Researcher: The target is the large ribosomal subunit protein uL24, and the binder is a 76-residue minibinder.
Target sequence: MAAKIRKGDKVIVLSGRDKGRTGEVFEVRPDAGKALVRGINVVKRHQKQTQTQEGGIISKEAPIDLSNIAIVGKDGKPTRVGFKILADGKKVRVAKRSGAEIDG
Starting binder, the first current lead: SEEQREARRYAREEGREATREFLAMFAGSAAGRRIIREWLRALDRFLRQPVISAEAFDRLADDYFDRAVAQKMREQ

Predicted structure:
Amino acid sequence: MAAKIRKGDKVIVLSGRDKGRTGEVFEVRPDAGKALVRGINVVKRHQKQTQTQEGGIISKEAPIDLSNIAIVGKDGKPTRVGFKILADGKKVRVAKRSGAEIDG
Amino acid sequence: SEEQREARRYAREEGREATREFLAMFAGSAAGRRIIREWLRALDRFLRQPVISAEAFDRLADDYFDRAVAQKMREQ
């Protein structure tokens, strides 16, 4: 199955405490089936003090399952993703509902 | 016809992919299993029609995707 969600994509969260929020994917972990989305699934971690960092409780994004996010089209709605071959031979992603290119 | 053979190939291939996506969306959900069952029945009825098109398939798949998203967003 071709990768449908990539770094830089705008996605909407389908489940969990951030349901309905949107964010930009900044990392994909394909082997785990997860992604990191800016400002989404933020958790608190205990971090021990070091010479360069204040210890204590910090906040950072935790991985979210790819099945719990969907790409948002230009209309702001979740969409299925397909592929099409451009005239120059490039394969690009399209929003299935509209046929519009996601990457362009 | 050749157009019908191509449309049916598209619908079968894209239908399998949509099914995999719906399955991934609803791991462990009873309401999700109902939507997947309804999707599979709708896909079967679609493929049994004497005349189909890729455009008609995409409309069907988008309809069920919208239902699936709505259901997943209703769940805790």
Structures and outcomes here are all computed, not measured: the effect of each edit is inferred from how a structure prediction model scores the interface. The first trial is Phe57Met, in the binder's helix 3. What does it do?

Modeller: Predicted binding stays level, so the starting design remains the current lead. Neither Phe57 nor Met57 makes a steady contact with the target. Elsewhere in the model, binder Glu14 gains a salt bridge with target Arg80 and binder Glu17 rests against target Lys4, but these shifts bring no predicted gain. Position 57 seems to have little direct say in the interface.

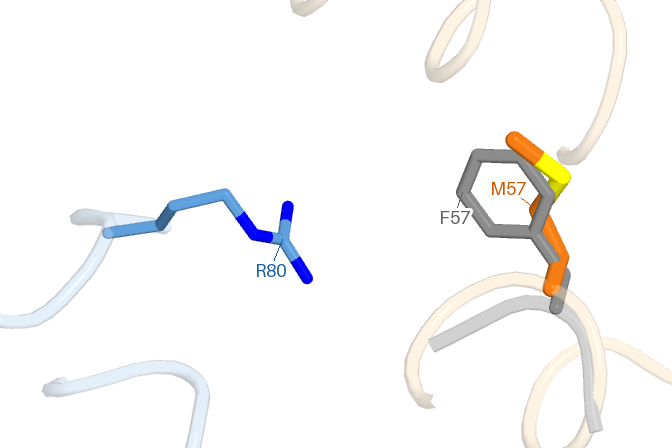
Phe57Met in close-up, with the old side chain in gray, the new one in orange and target Arg80 in blue. Throughout, dashed lines are the polar contacts of just the one model drawn; the text follows the consensus of the predictions, so the two can differ.

Researcher: The next trial is Glu75Asn, in the loop at the binder's C-terminal end. How does it fare?

Modeller: It is predicted to bind about as well as the current lead, which stays in place. Glu75 holds target Lys19 through a backbone hydrogen bond, and Asn75 keeps that bond. Since the backbone makes the contact, the side chain probably matters less here.

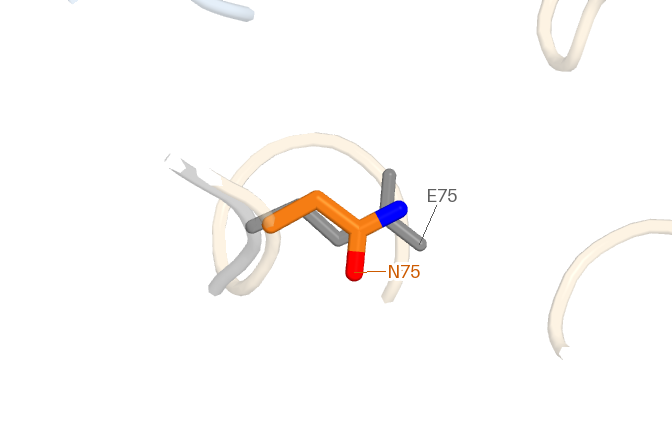
Glu75Asn in close-up, with no target residue near enough to be drawn.

Researcher: Now two edits together: Arg74Ile, at the end of helix 3, and Glu75Met beside it. What happens?

Modeller: The modelled interface neither improves nor deteriorates, and the lead is unchanged. Residue 74 only grazes target Lys19, as arginine or as isoleucine. Met75 keeps the backbone hydrogen bond to Lys19, just as Asn75 does, which again suggests that this contact tolerates different side chains.

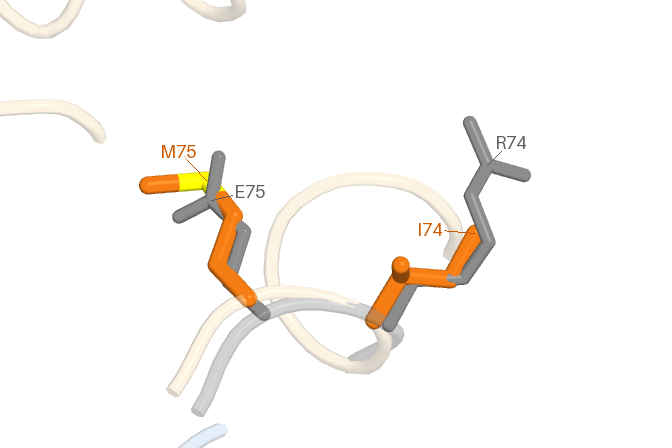
Arg74Ile and Glu75Met in close-up, with no target residue near enough to be drawn.

Researcher: This trial pairs Leu40Arg, in helix 2, with Phe65Tyr, in helix 3. Where does it land?

Modeller: It draws even with the current lead in the prediction, so nothing is carried forward. Residue 40 has no steady contact with the target before or after. Phe65 lies against target Pro78, Thr79 and Arg80; Tyr65 does the same and adds a side-chain hydrogen bond to the backbone of Thr79. The likely reason for the even result is that tyrosine keeps the aromatic ring, though the extra bond earns no visible gain.

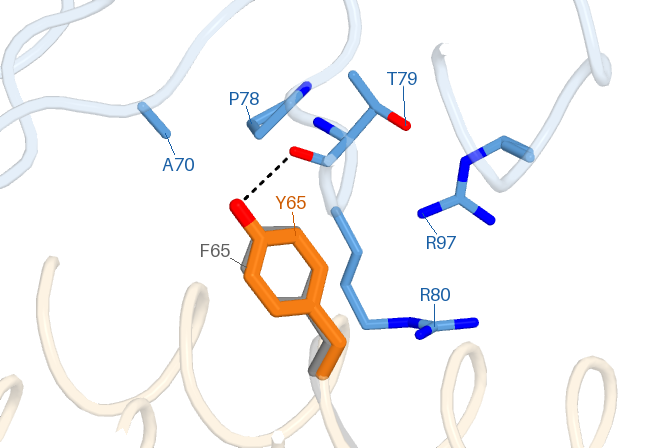
Phe65Tyr in close-up, with target Ala70, Pro78, Thr79, Arg80 and Arg97.

Researcher: Next is Asp62Tyr, in helix 3. What does the larger, uncharged side chain do?

Modeller: It is predicted to weaken binding, and the lead stays as it was. Asp62 forms a salt bridge with target Arg80. Tyr62 gives that up but gains plenty: hydrogen bonds to Thr79 and to the backbone of Arg80 and Arg97, and packing against Arg80, Lys96 and Arg97. One inference is that a negative charge is worth more than these new contacts beside so many positive target residues.

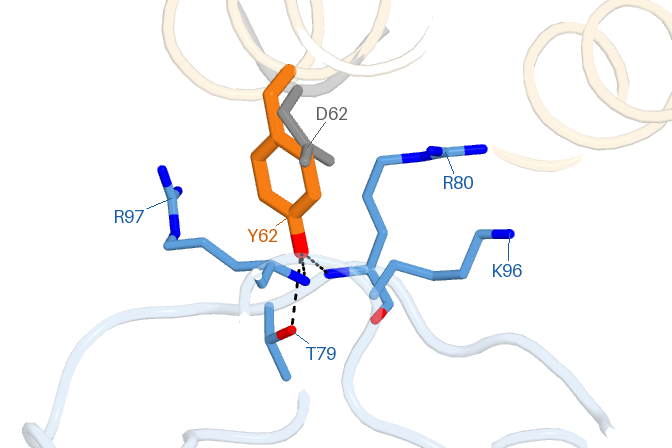
Asp62Tyr in close-up, with target Thr79, Arg80, Lys96 and Arg97.

Researcher: The next edit is Tyr10Phe, in helix 1, which removes one hydroxyl group. Does that matter?

Modeller: It comes out ahead in the prediction and becomes the current lead. Tyr10 has a hydrogen bond to target Lys96, whereas Phe10 touches that lysine only lightly. Binder Lys72 gains a hydrogen bond to the backbone of target Ser67, but the contacts don't clearly explain why losing a bond at position 10 should help.

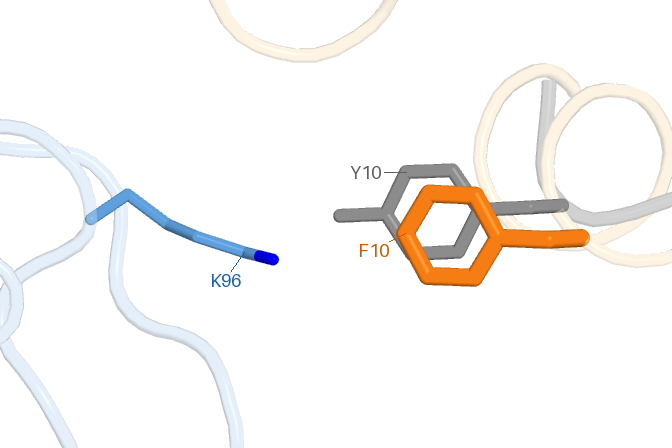
Tyr10Phe in close-up, with target Lys96.

Researcher: With Phe10 in place, the trial is Ala61Tyr, in helix 3. How does a big ring do there?

Modeller: It is expected to be a much weaker binder, so Ala61 stays. Both alanine and tyrosine pack against target Arg80. With Tyr61, however, binder Asp58 and Asp62 both lose their salt bridges with Arg80. Glu21 picks one up, Met25 reaches Ser67 and Lys72 reaches Ser15, yet the prediction still falls sharply. The added bulk probably disturbs the neighbouring acids.

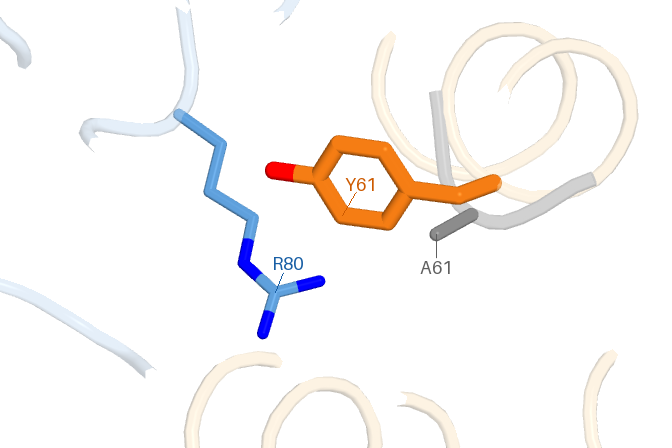
Ala61Tyr in close-up, with target Arg80.

Researcher: Two edits come together here: Ala27Gly, in the loop after helix 1, and Ala68Leu, in helix 3. What is the result?

Modeller: The modelled interface improves, and both edits are carried forward in the new current lead. Neither position has a steady contact with the target, before or after, so the contacts don't explain the gain. Nor can it be divided between the two edits, as neither is tried alone.

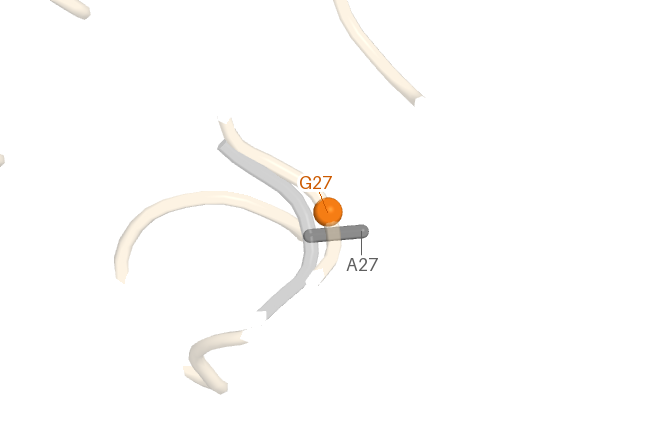
Ala27Gly in close-up, with no target residue near enough to be drawn.

Researcher: This trial puts the tyrosine back with Phe10Tyr and adds Leu23Arg, both in helix 1. Does the pair change anything?

Modeller: Predicted binding is about the same, and the lead keeps Phe10 and Leu23. Tyr10 recovers its hydrogen bond to target Lys96, while residue 23 has no steady contact in either form. The regained bond brings no visible advantage, although the second edit could be masking a small effect.

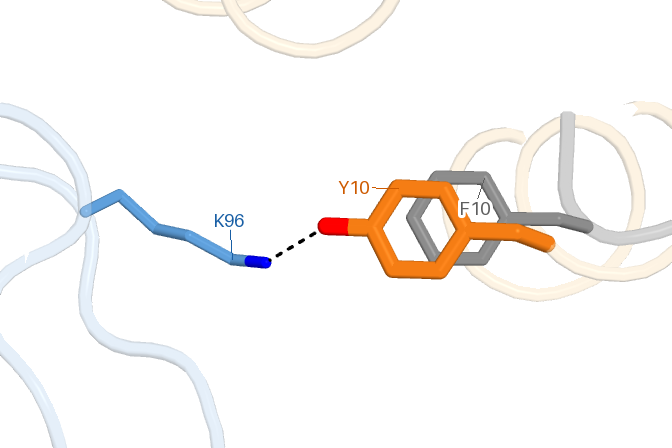
Phe10Tyr in close-up, with target Lys96.

Researcher: Next come Ala61Glu and Phe65Asp, one helical turn apart in helix 3. How do two acids fare there?

Modeller: They are predicted to bind far worse than the current lead, which stands. Ala61 and Phe65 both pack against target Arg80, and Phe65 also covers Pro78 and Thr79. The model can't place either replacement with confidence. Losing the aromatic surface at 65 may be part of the cause, but the trial doesn't separate the two edits.

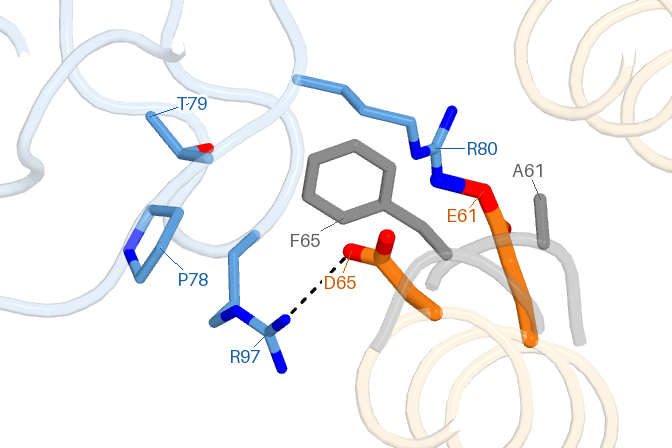
Ala61Glu and Phe65Asp in close-up, with target Pro78, Thr79, Arg80 and Arg97.

Researcher: Now Glu6Arg and Leu23Arg, both in helix 1. What do two added positive charges do?

Modeller: The prediction barely moves, and the lead is kept. Neither position has a steady contact with the target, with the old residues or the new. That fits a result in which even a reversal of charge at position 6 makes little difference.

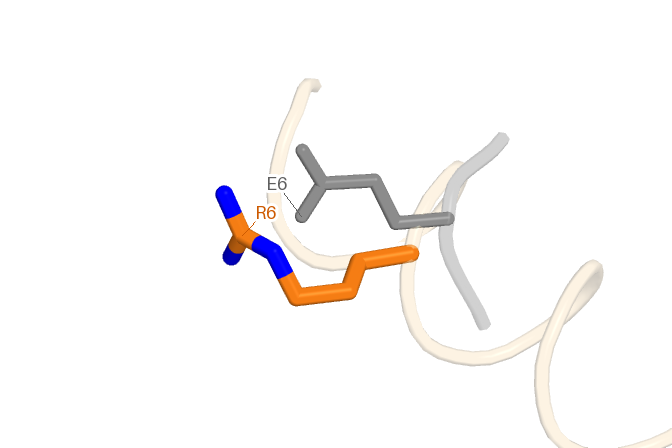
Glu6Arg in close-up, with no target residue near enough to be drawn.

Researcher: The next pair is Glu14Asp, in helix 1, and Glu75Lys, in the C-terminal loop. Do these hold up?

Modeller: The pair comes out behind in the prediction, so both glutamates stay. Glu14 touches target Lys96 lightly, and the shorter Asp14 makes no steady contact. Lys75 loses the backbone hydrogen bond to target Lys19 and merely brushes it. Two like charges facing each other at 75 may contribute, but the edits can't be told apart.

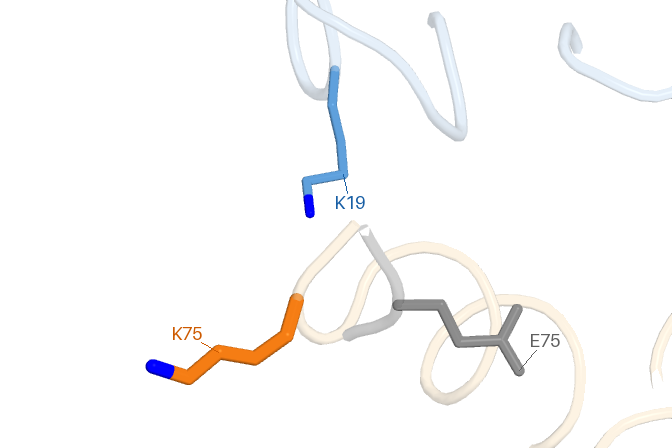
Glu75Lys in close-up, with target Lys19.

Researcher: This trial joins Phe26Arg, in helix 1, with Asp58Asn, in helix 3. What follows?

Modeller: Binding is predicted to be much weaker, and the lead is unchanged. Asp58 has salt bridges with target Arg80 and Lys96; Asn58 keeps only a hydrogen bond to Arg80. Phe26 loses its light touch on target Leu14, and Lys72 loses its bond to the backbone of Ser67. New contacts from Glu17 to Lys4 and from Val69 to Leu14 and Pro78 don't make up for this. The lost charge at 58 is a plausible cause, but Phe26Arg may share in it.

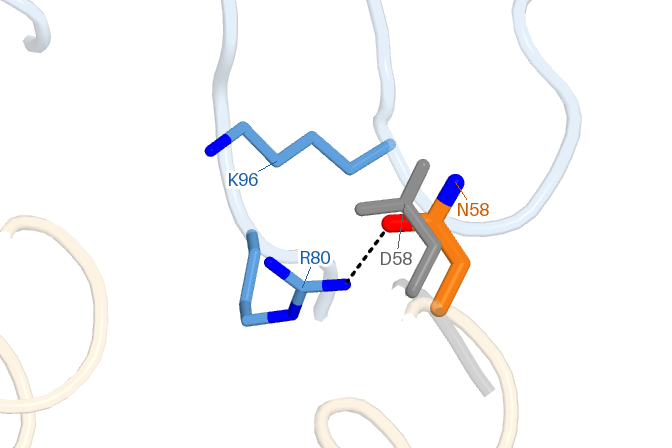
Asp58Asn in close-up, with target Arg80 and Lys96.

Researcher: Here Leu23Arg is tried alone. What does it do by itself?

Modeller: It matches the current lead in the prediction, and Leu23 is retained. Neither side chain has a steady contact with the target. This agrees with the two earlier pairs containing the same edit, and it makes it less likely that Leu23Arg hides a large effect of Phe10Tyr.

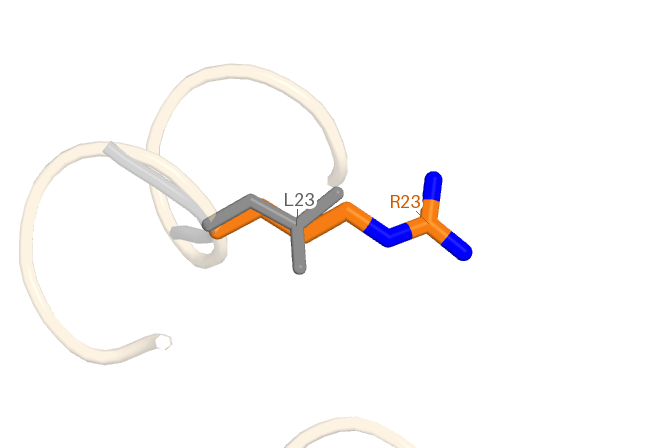
Leu23Arg in close-up, with no target residue near enough to be drawn.

Researcher: The next edit is Glu17Val, in helix 1, which removes a negative charge. Is it missed?

Modeller: Apparently not: predicted binding is unchanged, and the lead remains. In this lead, Glu17 only skims target Met1 and Lys4, and Val17 has no steady contact. Val69 gains packing against target Pro78. So weak a contact probably leaves little to lose.

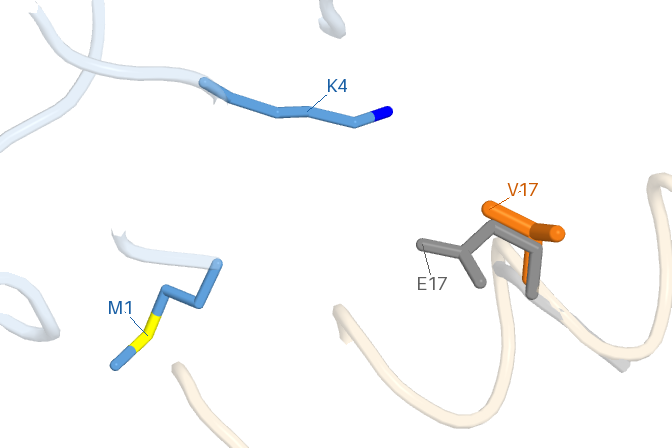
Glu17Val in close-up, with target Met1 and Lys4.

Researcher: Now Asp58Trp and Phe65Gln, both in helix 3. How does this pair do?

Modeller: The modelled interface deteriorates badly, and the lead holds. The salt bridges from Asp58 to target Arg80 and Lys96 go, as does the packing of Phe65 on Pro78, Thr79 and Arg80. Neither new residue is placed with confidence. Losing a charge and an aromatic ring together fits the large drop, without showing which costs more.

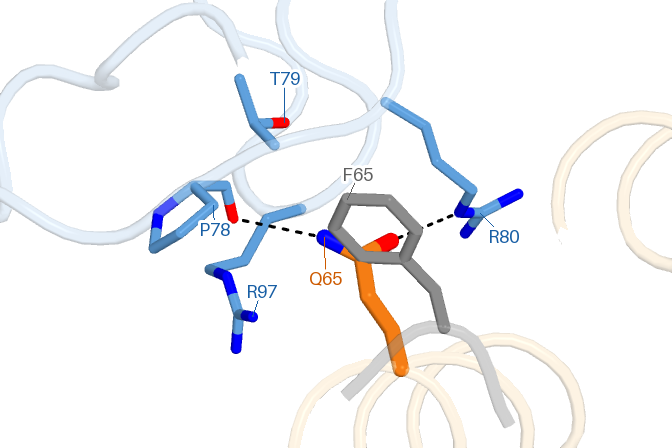
Phe65Gln in close-up, with target Pro78, Thr79, Arg80 and Arg97.

Researcher: That was the last trial. Which design stands as the overall best?

Modeller: The one carrying Tyr10Phe, Ala27Gly and Ala68Leu. It is predicted to bind far better than the starting design, and its modelled interface is confident.
Final binder: SEEQREARRFAREEGREATREFLAMFGGSAAGRRIIREWLRALDRFLRQPVISAEAFDRLADDYFDRLVAQKMREQ

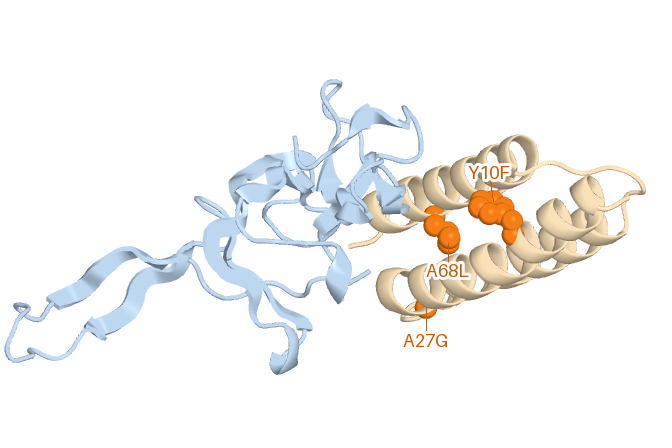
The whole final complex, with the target in pale blue, the binder in pale orange and the side chains that differ from the start as orange spheres.

Researcher: What does this target want from a binder?

Modeller: The predictions favor an acidic helix 3 facing the target's basic patch of Arg80, Lys96 and Arg97. Asp58, Asp62 and Asp66 all form salt bridges there. Replacing Asp62 with tyrosine is predicted to hurt; both replacements of Asp58 do badly too, though each comes with another edit. Asp66 is never tested.

Between those acids, position 61 favors a small residue: tyrosine there is predicted to be very costly. Position 65 favors an aromatic ring over Pro78, Thr79 and Arg80. Tyrosine seems to serve as well as phenylalanine, while aspartate and glutamine appear only in pairs that fall far behind.

At the far end of helix 3, Lys72 and Met73 reach Leu14, Lys19, Ser67 and Asn68, and Glu21 in helix 1 pairs with Lys4. These look useful but are untested. At 75, the backbone bond to Lys19 survives asparagine and methionine; lysine is best avoided, with some doubt because it is tried only alongside Glu14Asp.

Two cautions remain. More contacts don't guarantee a better prediction, as Asp62Tyr shows. And the gains come from positions with little or no direct contact, for reasons the contacts leave open; the benefit of Phe10 over Tyr10 is itself uncertain, since changing it back alongside Leu23Arg makes no clear difference.